# A nanobody against a HigA antitoxin

A tyrosine on the target's N-terminal loop marks one end of this binding site, which continues across neighbouring helices. The target is a HigA family addiction module antitoxin from Erwiniaceae, and the binder is a nanobody. All structures and binding effects here are computed estimates that only experiments could confirm.

Target: MNYPRKSPHPGRYIAEEMPELQLDKVTLAERLGISVDQLDSLINGCSDVTPTLAVKLAETIGSTPEMWMRLQQSYTASHS

Starting nanobody: QVQLQESGGGLVQPGGSLRLSCAASGLIYSILAVGWFRQAPGKEREFVAMILYHLTSKDYADSVKGRFTISRDNGKNTVYLQMDSLKPEDTAVYYCAAEVFDIGDEDVTNEFDSWGQGTQVTVSS

Co-folded model of the target and the binder:
Amino acid sequence: MNYPRKSPHPGRYIAEEMPELQLDKVTLAERLGISVDQLDSLINGCSDVTPTLAVKLAETIGSTPEMWMRLQQSYTASHS
Amino acid sequence: QVQLQESGGGLVQPGGSLRLSCAASGLIYSILAVGWFRQAPGKEREFVAMILYHLTSKDYADSVKGRFTISRDNGKNTVYLQMDSLKPEDTAVYYCAAEVFDIGDEDVTNEFDSWGQGTQVTVSS
Repeated sequence: MNYPRKSPHPGRYIAEEMPELQLDKVTLAERLGISVDQLDSLINGCSDVTPTLAVKLAETIGSTPEMWMRLQQSYTASHS
Repeated sequence: QVQLQESGGGLVQPGGSLRLSCAASGLIYSILAVGWFRQAPGKEREFVAMILYHLTSKDYADSVKGRFTISRDNGKNTVYLQMDSLKPEDTAVYYCAAEVFDIGDEDVTNEFDSWGQGTQVTVSS
């Protein structure tokens, strides 16, 4: 039997991982190759994880680029 | 393919503690999330807790917040459910489940679709 999973925006996971990695917004934005305003947009659920960003998230935070893209797809599917 | 094996169930007195384990094997890099579910006799299976498999984000059912803790052993492919302050209402078969994804699959269902066989937890009054 399949059981539905909640699908929050990937930005929630980014925000939750930052204190675990002891990263502030300025440092994380630099490592992701984006501005702090772009990072705020992601964290607030106002912009999407792109394939390029997924690679950087995997390198910086963890998991894999495929996992980050799937988290975005899961959010999009449940909020369309 | 992913296989899940639960262990750690048993009989415990109210107020007691148990730790359940869910060992994952197979194509574990395809796991997005692992969750714990339970089913009491005559009731529908219900969500207990979940963790993203490669990250630290967690969620809990309201009925277990503050009493149950989900965790993952880094590098051991094992997810744990620490159950404290157990009540008779917690008596159920506990199931471990995973959401598994295929790379490139465009049909996203957002479901836990791989299941273990369950472990019995009995909290006797």

Numbering runs sequentially along each chain, without an antibody scheme. Target residues are labelled as such; all others are the binder's. Each design modifies the reference, the best design so far.

## CDR1 and CDR3

Is the target predicted to be bound less tightly after D105→L and D113→Y? These CDR3 aspartates only graze target Q73 and N2, respectively.

Result: Yes, predicted binding is weaker. No reliable pose emerges, so contacts cannot explain the loss. The starting nanobody remains the reference.

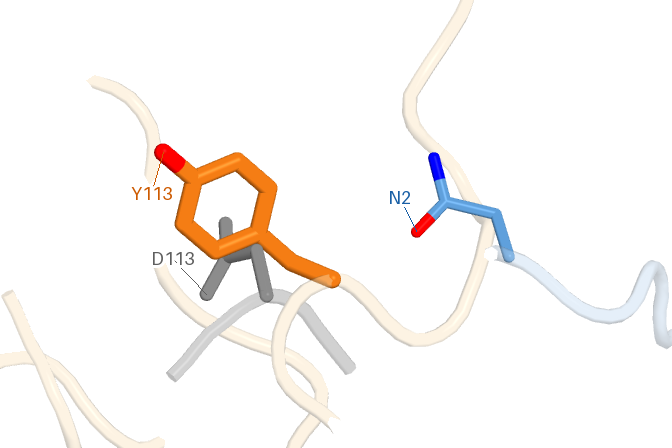
D113→Y near target N2, with the old side chain gray, the new one orange and target residues blue. Only one of the repeated predictions is pictured each time, with dashes for its possible hydrogen bonds; the discussion ignores those that don't recur across predictions.

Do A33→Y and V34→M tend to improve or spoil predicted binding? In CDR1, A33 just brushes target R5, and V34 has no stable contact.

Result: They greatly improve predicted binding, and both enter the reference. Y33 lies against target R5 and Y13 and hydrogen-bonds to the latter. Its ring probably fills space that alanine leaves empty. M34 stays off the target, though an indirect contribution is possible.

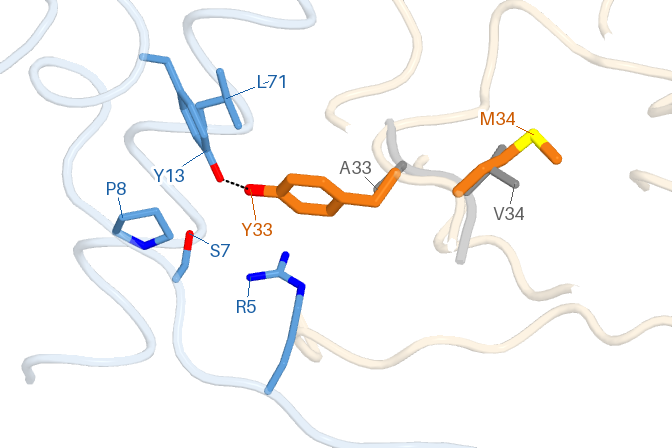
A33→Y and V34→M with target R5, S7, P8, Y13 and L71.

Do L32→Y, F101→M, E111→R and F112→D favour modelled binding or disfavour it? L32 and F101 both cover target M67 and R70. E111 hydrogen-bonds to target N2, and F112 pairs backbones with target Y3.

Result: They strongly disfavour it in the model. The pose moves, M101 and D112 disengage, Y32 keeps only target M67, and Y33 loses its partners. R111 hydrogen-bonds to target Y3 but sits near target R70, so repulsion may compound the lost packing.

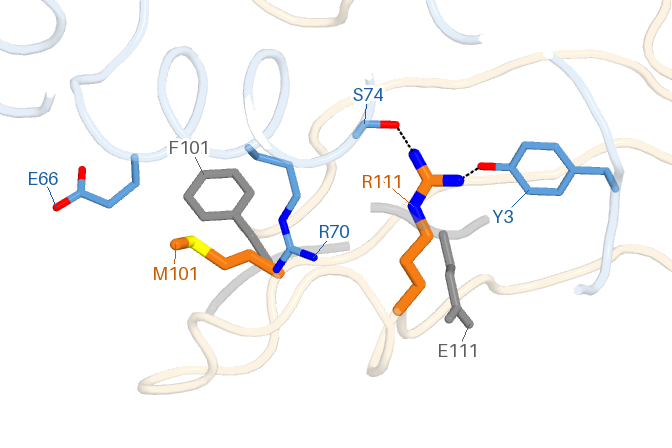
E111→R and F101→M with target Y3, E66, R70 and S74, the old binder overlaid on the new pose.

Should L32→T, I103→A, D105→S and N110→L be considered a downgrade? L32 touches target M67, R70 and L71, I103 meets target E66, and D105 skims target Q73. N110 hydrogen-bonds to target S74 and the backbone of target R5.

Result: Yes, a large predicted downgrade. T32 retains only target M67, A103 and S105 make no lasting contact, and L110 hardly reaches the target. Leucine cannot replace an amide's hydrogen bonds, which may explain part of the loss.

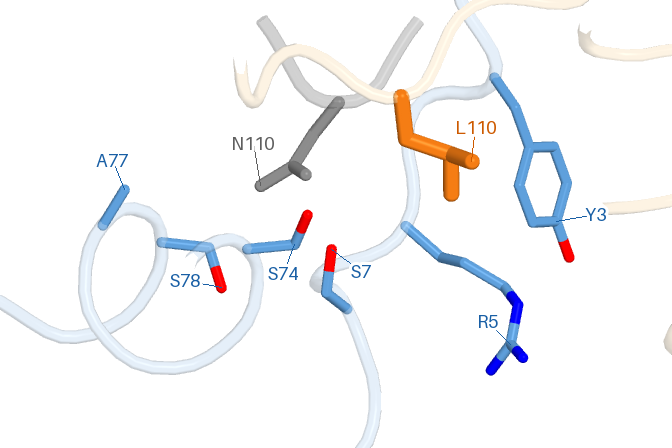
N110→L with target Y3, R5, S7 and S74.

## CDR2 and the target's helices

Do L55→F and D113→Y reduce computed binding? L55, in CDR2, nestles among target E17, I61, G62, S63, M67 and W68. D113 grazes target M1 and N2.

Result: Yes, predicted binding falls sharply. In a shifted pose, Y113 gains target Y3 and P4, but F55 keeps only target S63 and W68. A rigid ring may fit this recess less well than leucine.

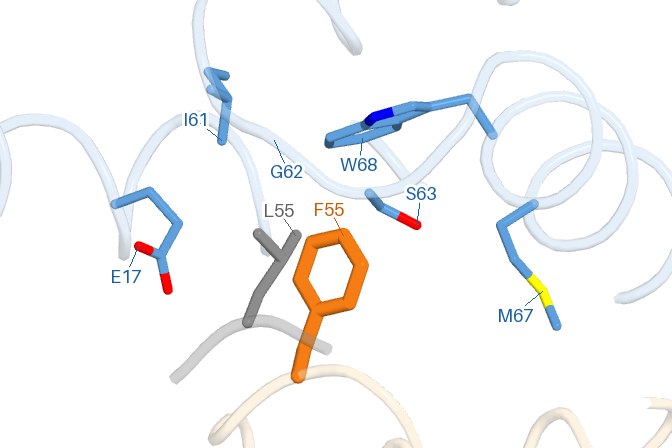
L55→F with target E17, I61, G62, S63, M67 and W68.

Where does a design with L32→F, Y33→L, S57→A and V108→A stand? L32 meets target M67, R70 and L71, Y33 and S57 hydrogen-bond to target Y13 and E16 respectively, and V108 rests along target R70, Q73, S74 and A77.

Result: Far behind the reference, as modelled. F32 preserves its contacts, but L33 loses target Y13, A57 loses its side-chain hydrogen bonds, and A108 no longer reaches target S74 or A77. Removing hydroxyls and bulk together probably loosens the fit.

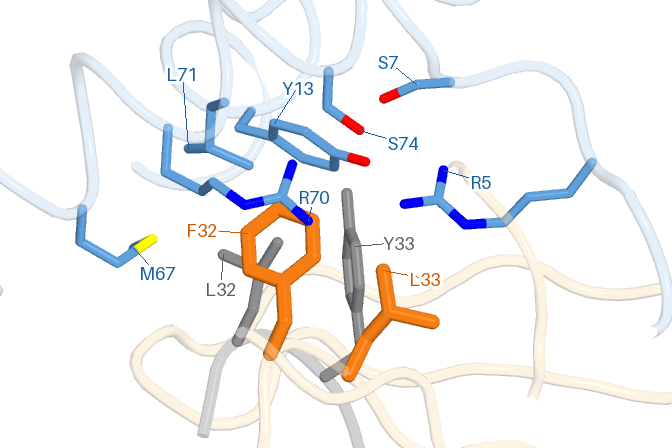
L32→F and Y33→L with target R5, Y13, M67, R70 and L71.

Is the target expected to be bound less tightly after L55→S, F101→Q, D102→I and E111→L? L55 occupies the recess by target W68, F101 covers target E66, M67 and R70, D102 brushes target R70, and E111 contacts target N2, Y3 and P4.

Result: Yes, much less tightly, the model predicts, and it finds no dependable pose. Making two hydrophobic contact residues polar is a plausible cause, though untested on its own.

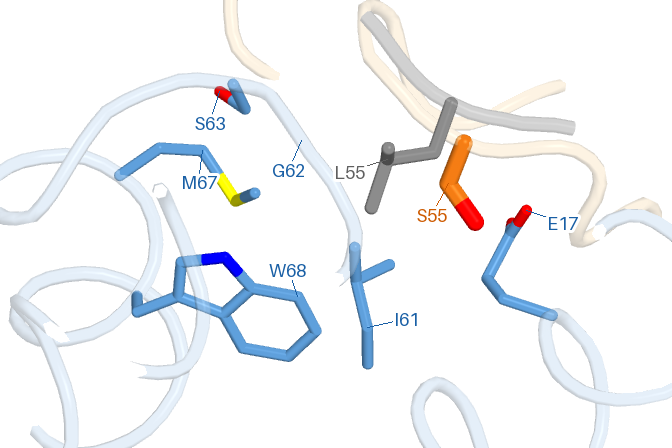
L55→S overlaid on the earlier pose, with target E17, I61, M67 and W68.

## CDR3 and the target's N-terminal loop

Do I103→G, T109→P, E111→P and D113→Y tend to improve or spoil modelled binding? I103 touches target E66, T109 has no steady partner, E111 hydrogen-bonds to target N2, and D113 skims the target's N-terminus.

Result: They improve predicted binding, and all four join the reference. The pose shifts, with G103 and P109 only grazing the target. P111 meets target Y3 and A77, its backbone hydrogen-bonding to the former, while Y113 lies against target Y3 and P4. Y33 trades target R5 for L71.

The prolines may stiffen CDR3 in a useful shape. D113→Y also appears in two losing designs, so its value seems to depend on the accompanying changes.

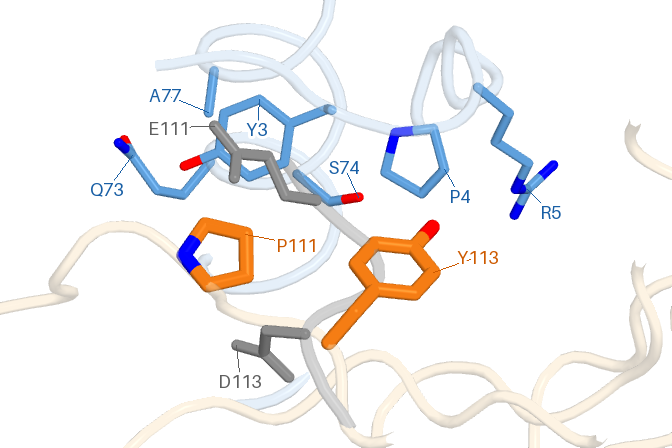
E111→P and D113→Y with target Y3, P4, R5 and A77, the old binder overlaid on the new pose.

Do Y33→A, P109→T, P111→E and Y113→D favour computed binding or disfavour it? Y33 engages target Y13 and L71, P109 brushes target Q73, and P111 and Y113 both meet target Y3.

Result: These reversions strongly disfavour predicted binding and leave no credible pose. They probably weaken the helix and loop contacts at once.

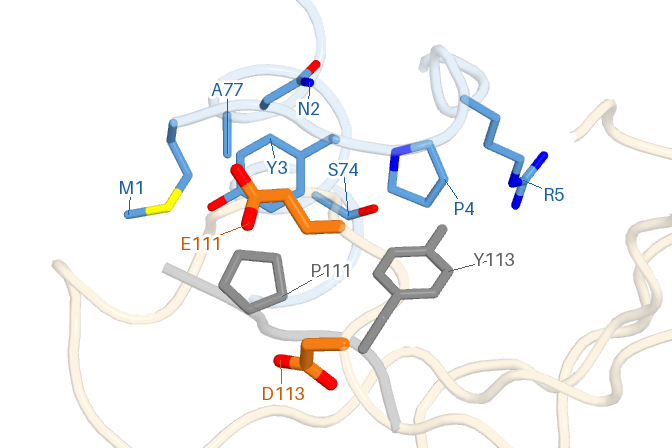
P111→E and Y113→D overlaid on the earlier pose, with target Y3, P4 and A77.

Should Y33→P with Y113→D be considered a downgrade? Y33 contacts target Y13 and L71, and Y113 contacts target Y3 and P4.

Result: Yes, a steep computed downgrade, with no trustworthy pose. Both CDR3 prolines remain, so they apparently cannot make up for replacing these two rings.

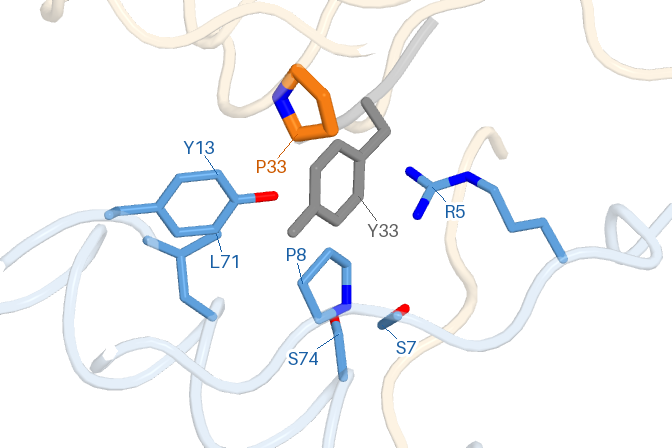
Y33→P with target R5, Y13 and L71.

Are E99→G and Y113→L expected to reduce binding? E99, in CDR3, hydrogen-bonds to target S74, and Y113 rests against target Y3 and P4.

Result: Yes, predicted binding drops heavily, and the pose is uncertain. Glycine removes a hydrogen-bonding side chain and leucine lacks a flat aromatic face; either could matter.

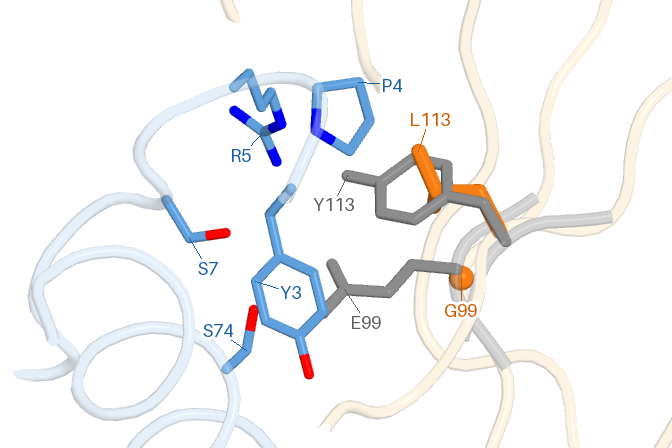
Y113→L and E99→G overlaid on the earlier pose, with target Y3, P4 and S74.

## Around target Y13 and L71

Where does a design with S30→N, L52→F, L55→P and F101→G stand? S30, in CDR1, skims target R70. L52 touches target Y13 and L71, L55 touches target M67, and F101 spans target R70, Q73 and S74.

Result: Far behind the reference in predicted binding, without a convincing pose. Glycine removes a broad packing surface and proline may distort CDR2, but the causes cannot be separated.

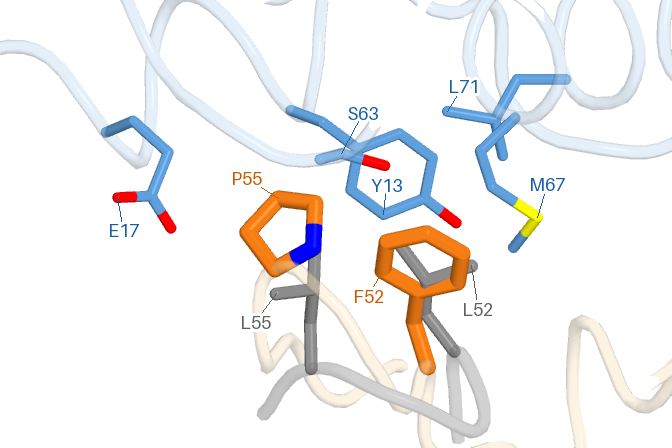
L52→F and L55→P with target Y13, M67 and L71.

Is the target predicted to be bound less tightly after S30→Y, S57→H, N110→K and Y113→D? S30 grazes target R70, S57 and N110 hydrogen-bond to target E16 and Q73 respectively, and Y113 meets target Y3 and P4.

Result: Yes, far less tightly, by prediction. H57 keeps the bond to target E16, but Y30, K110 and D113 have no stable partners. The pose moves and Y33 loses its packing, so the trouble probably lies mostly outside position 57.

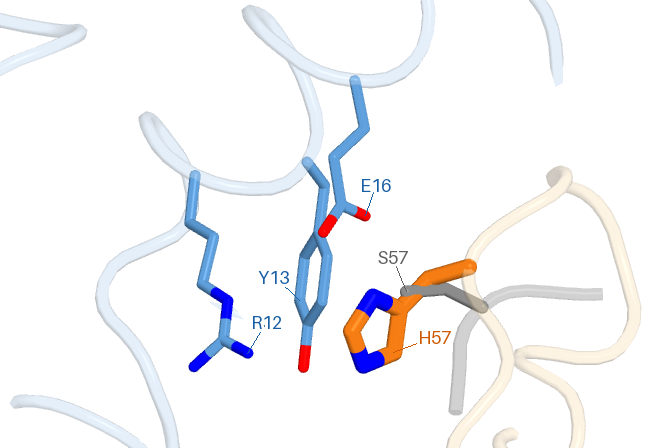
S57→H with target R12, Y13 and E16.

Do Y33→P and P109→N tend to improve or spoil computed binding? Y33 sits against target Y13 and L71, while P109 only brushes target Q73.

Result: They badly spoil predicted binding, and no pose is reliable. Y113 is retained this time, which casts more suspicion on losing Y33, although loosening CDR3 could contribute.

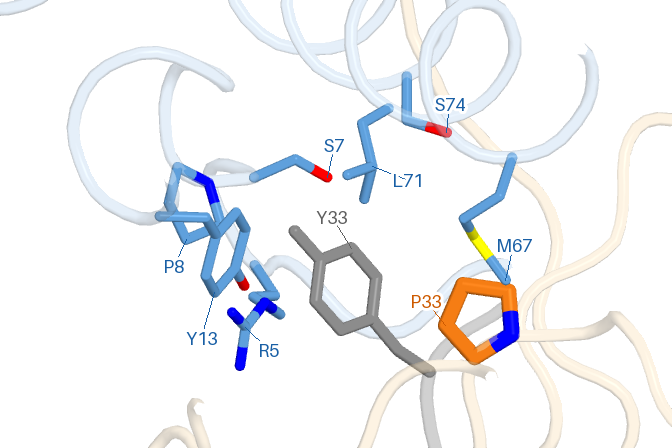
Y33→P with target P8, Y13, M67 and L71.

Do S30→G, L52→P, G103→E and Y113→R favour predicted binding or disfavour it? S30 and G103 skim target R70, L52 meets target Y13 and L71, and Y113 meets target Y3 and P4.

Result: They strongly disfavour it in the model, leaving the pose unresolved. Proline may disturb CDR2, and R113 would bring positive charge to the loop carrying target R5.

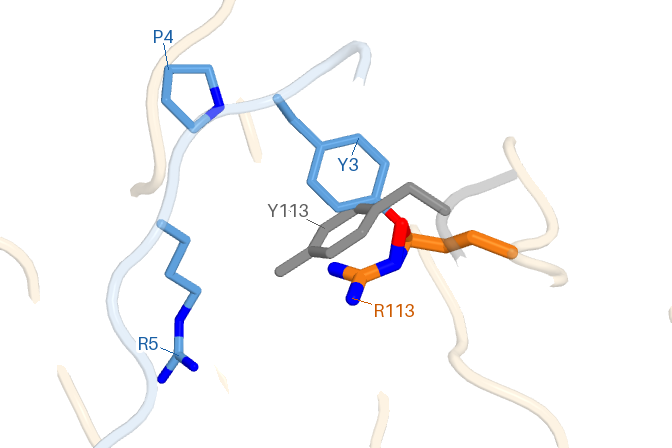
Y113→R with target Y3, P4 and R5.

Should Y33→H with N110→M be considered a downgrade? Y33 touches target Y13 and L71, and N110 hydrogen-bonds to target Q73.

Result: Yes, a large predicted downgrade. H33 preserves the packing and hydrogen bond with target Y13 but misses target L71, while M110 only grazes target Y3 and A77. The smaller ring and the missing amide may both be costly.

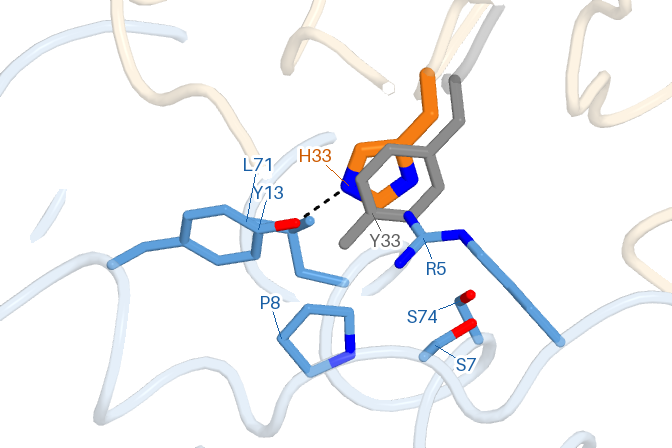
Y33→H with target R5, Y13 and L71.

## What this target wants

The best design carries A33→Y, V34→M, I103→G, T109→P, E111→P and D113→Y. It has a confidently modelled interface and far better predicted binding than the start.

Final nanobody: QVQLQESGGGLVQPGGSLRLSCAASGLIYSILYMGWFRQAPGKEREFVAMILYHLTSKDYADSVKGRFTISRDNGKNTVYLQMDSLKPEDTAVYYCAAEVFDGGDEDVPNPFYSWGQGTQVTVSS

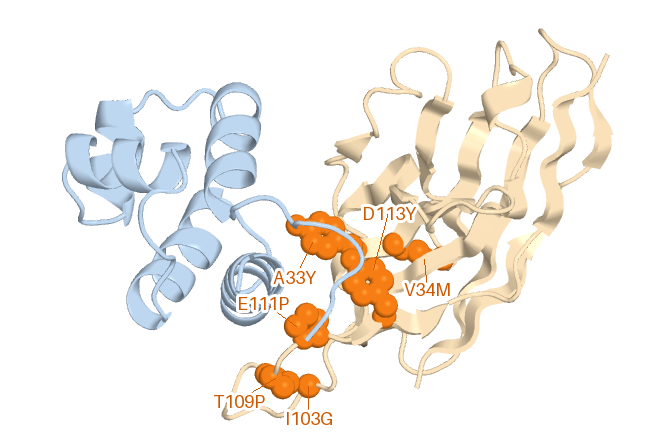
The final complex, target pale blue and binder pale orange, with changed side chains as orange spheres.

The predictions favour tyrosine at 33, long enough to reach target L71 while hydrogen-bonding to target Y13. They also favour tyrosine at 113 against target Y3 and P4, when accompanied by G103, P109 and P111. Hydrophobic L32, L52, L55 and F101 cover the helices around target M67, R70 and L71, while framework F37, F47 and W115 meet the target's loop.

Polar partners complete the modelled fit: S57 for target E16, D59 for target R5 and R12, E99 for target S74, and N110 for target Q73.

The predictions argue against shrinking Y33, replacing the amide at 110, putting proline in CDR2, stripping hydrophobic contacts or adding positive charge near the target's arginines. Every design combines changes, so these preferences for single positions remain inferences.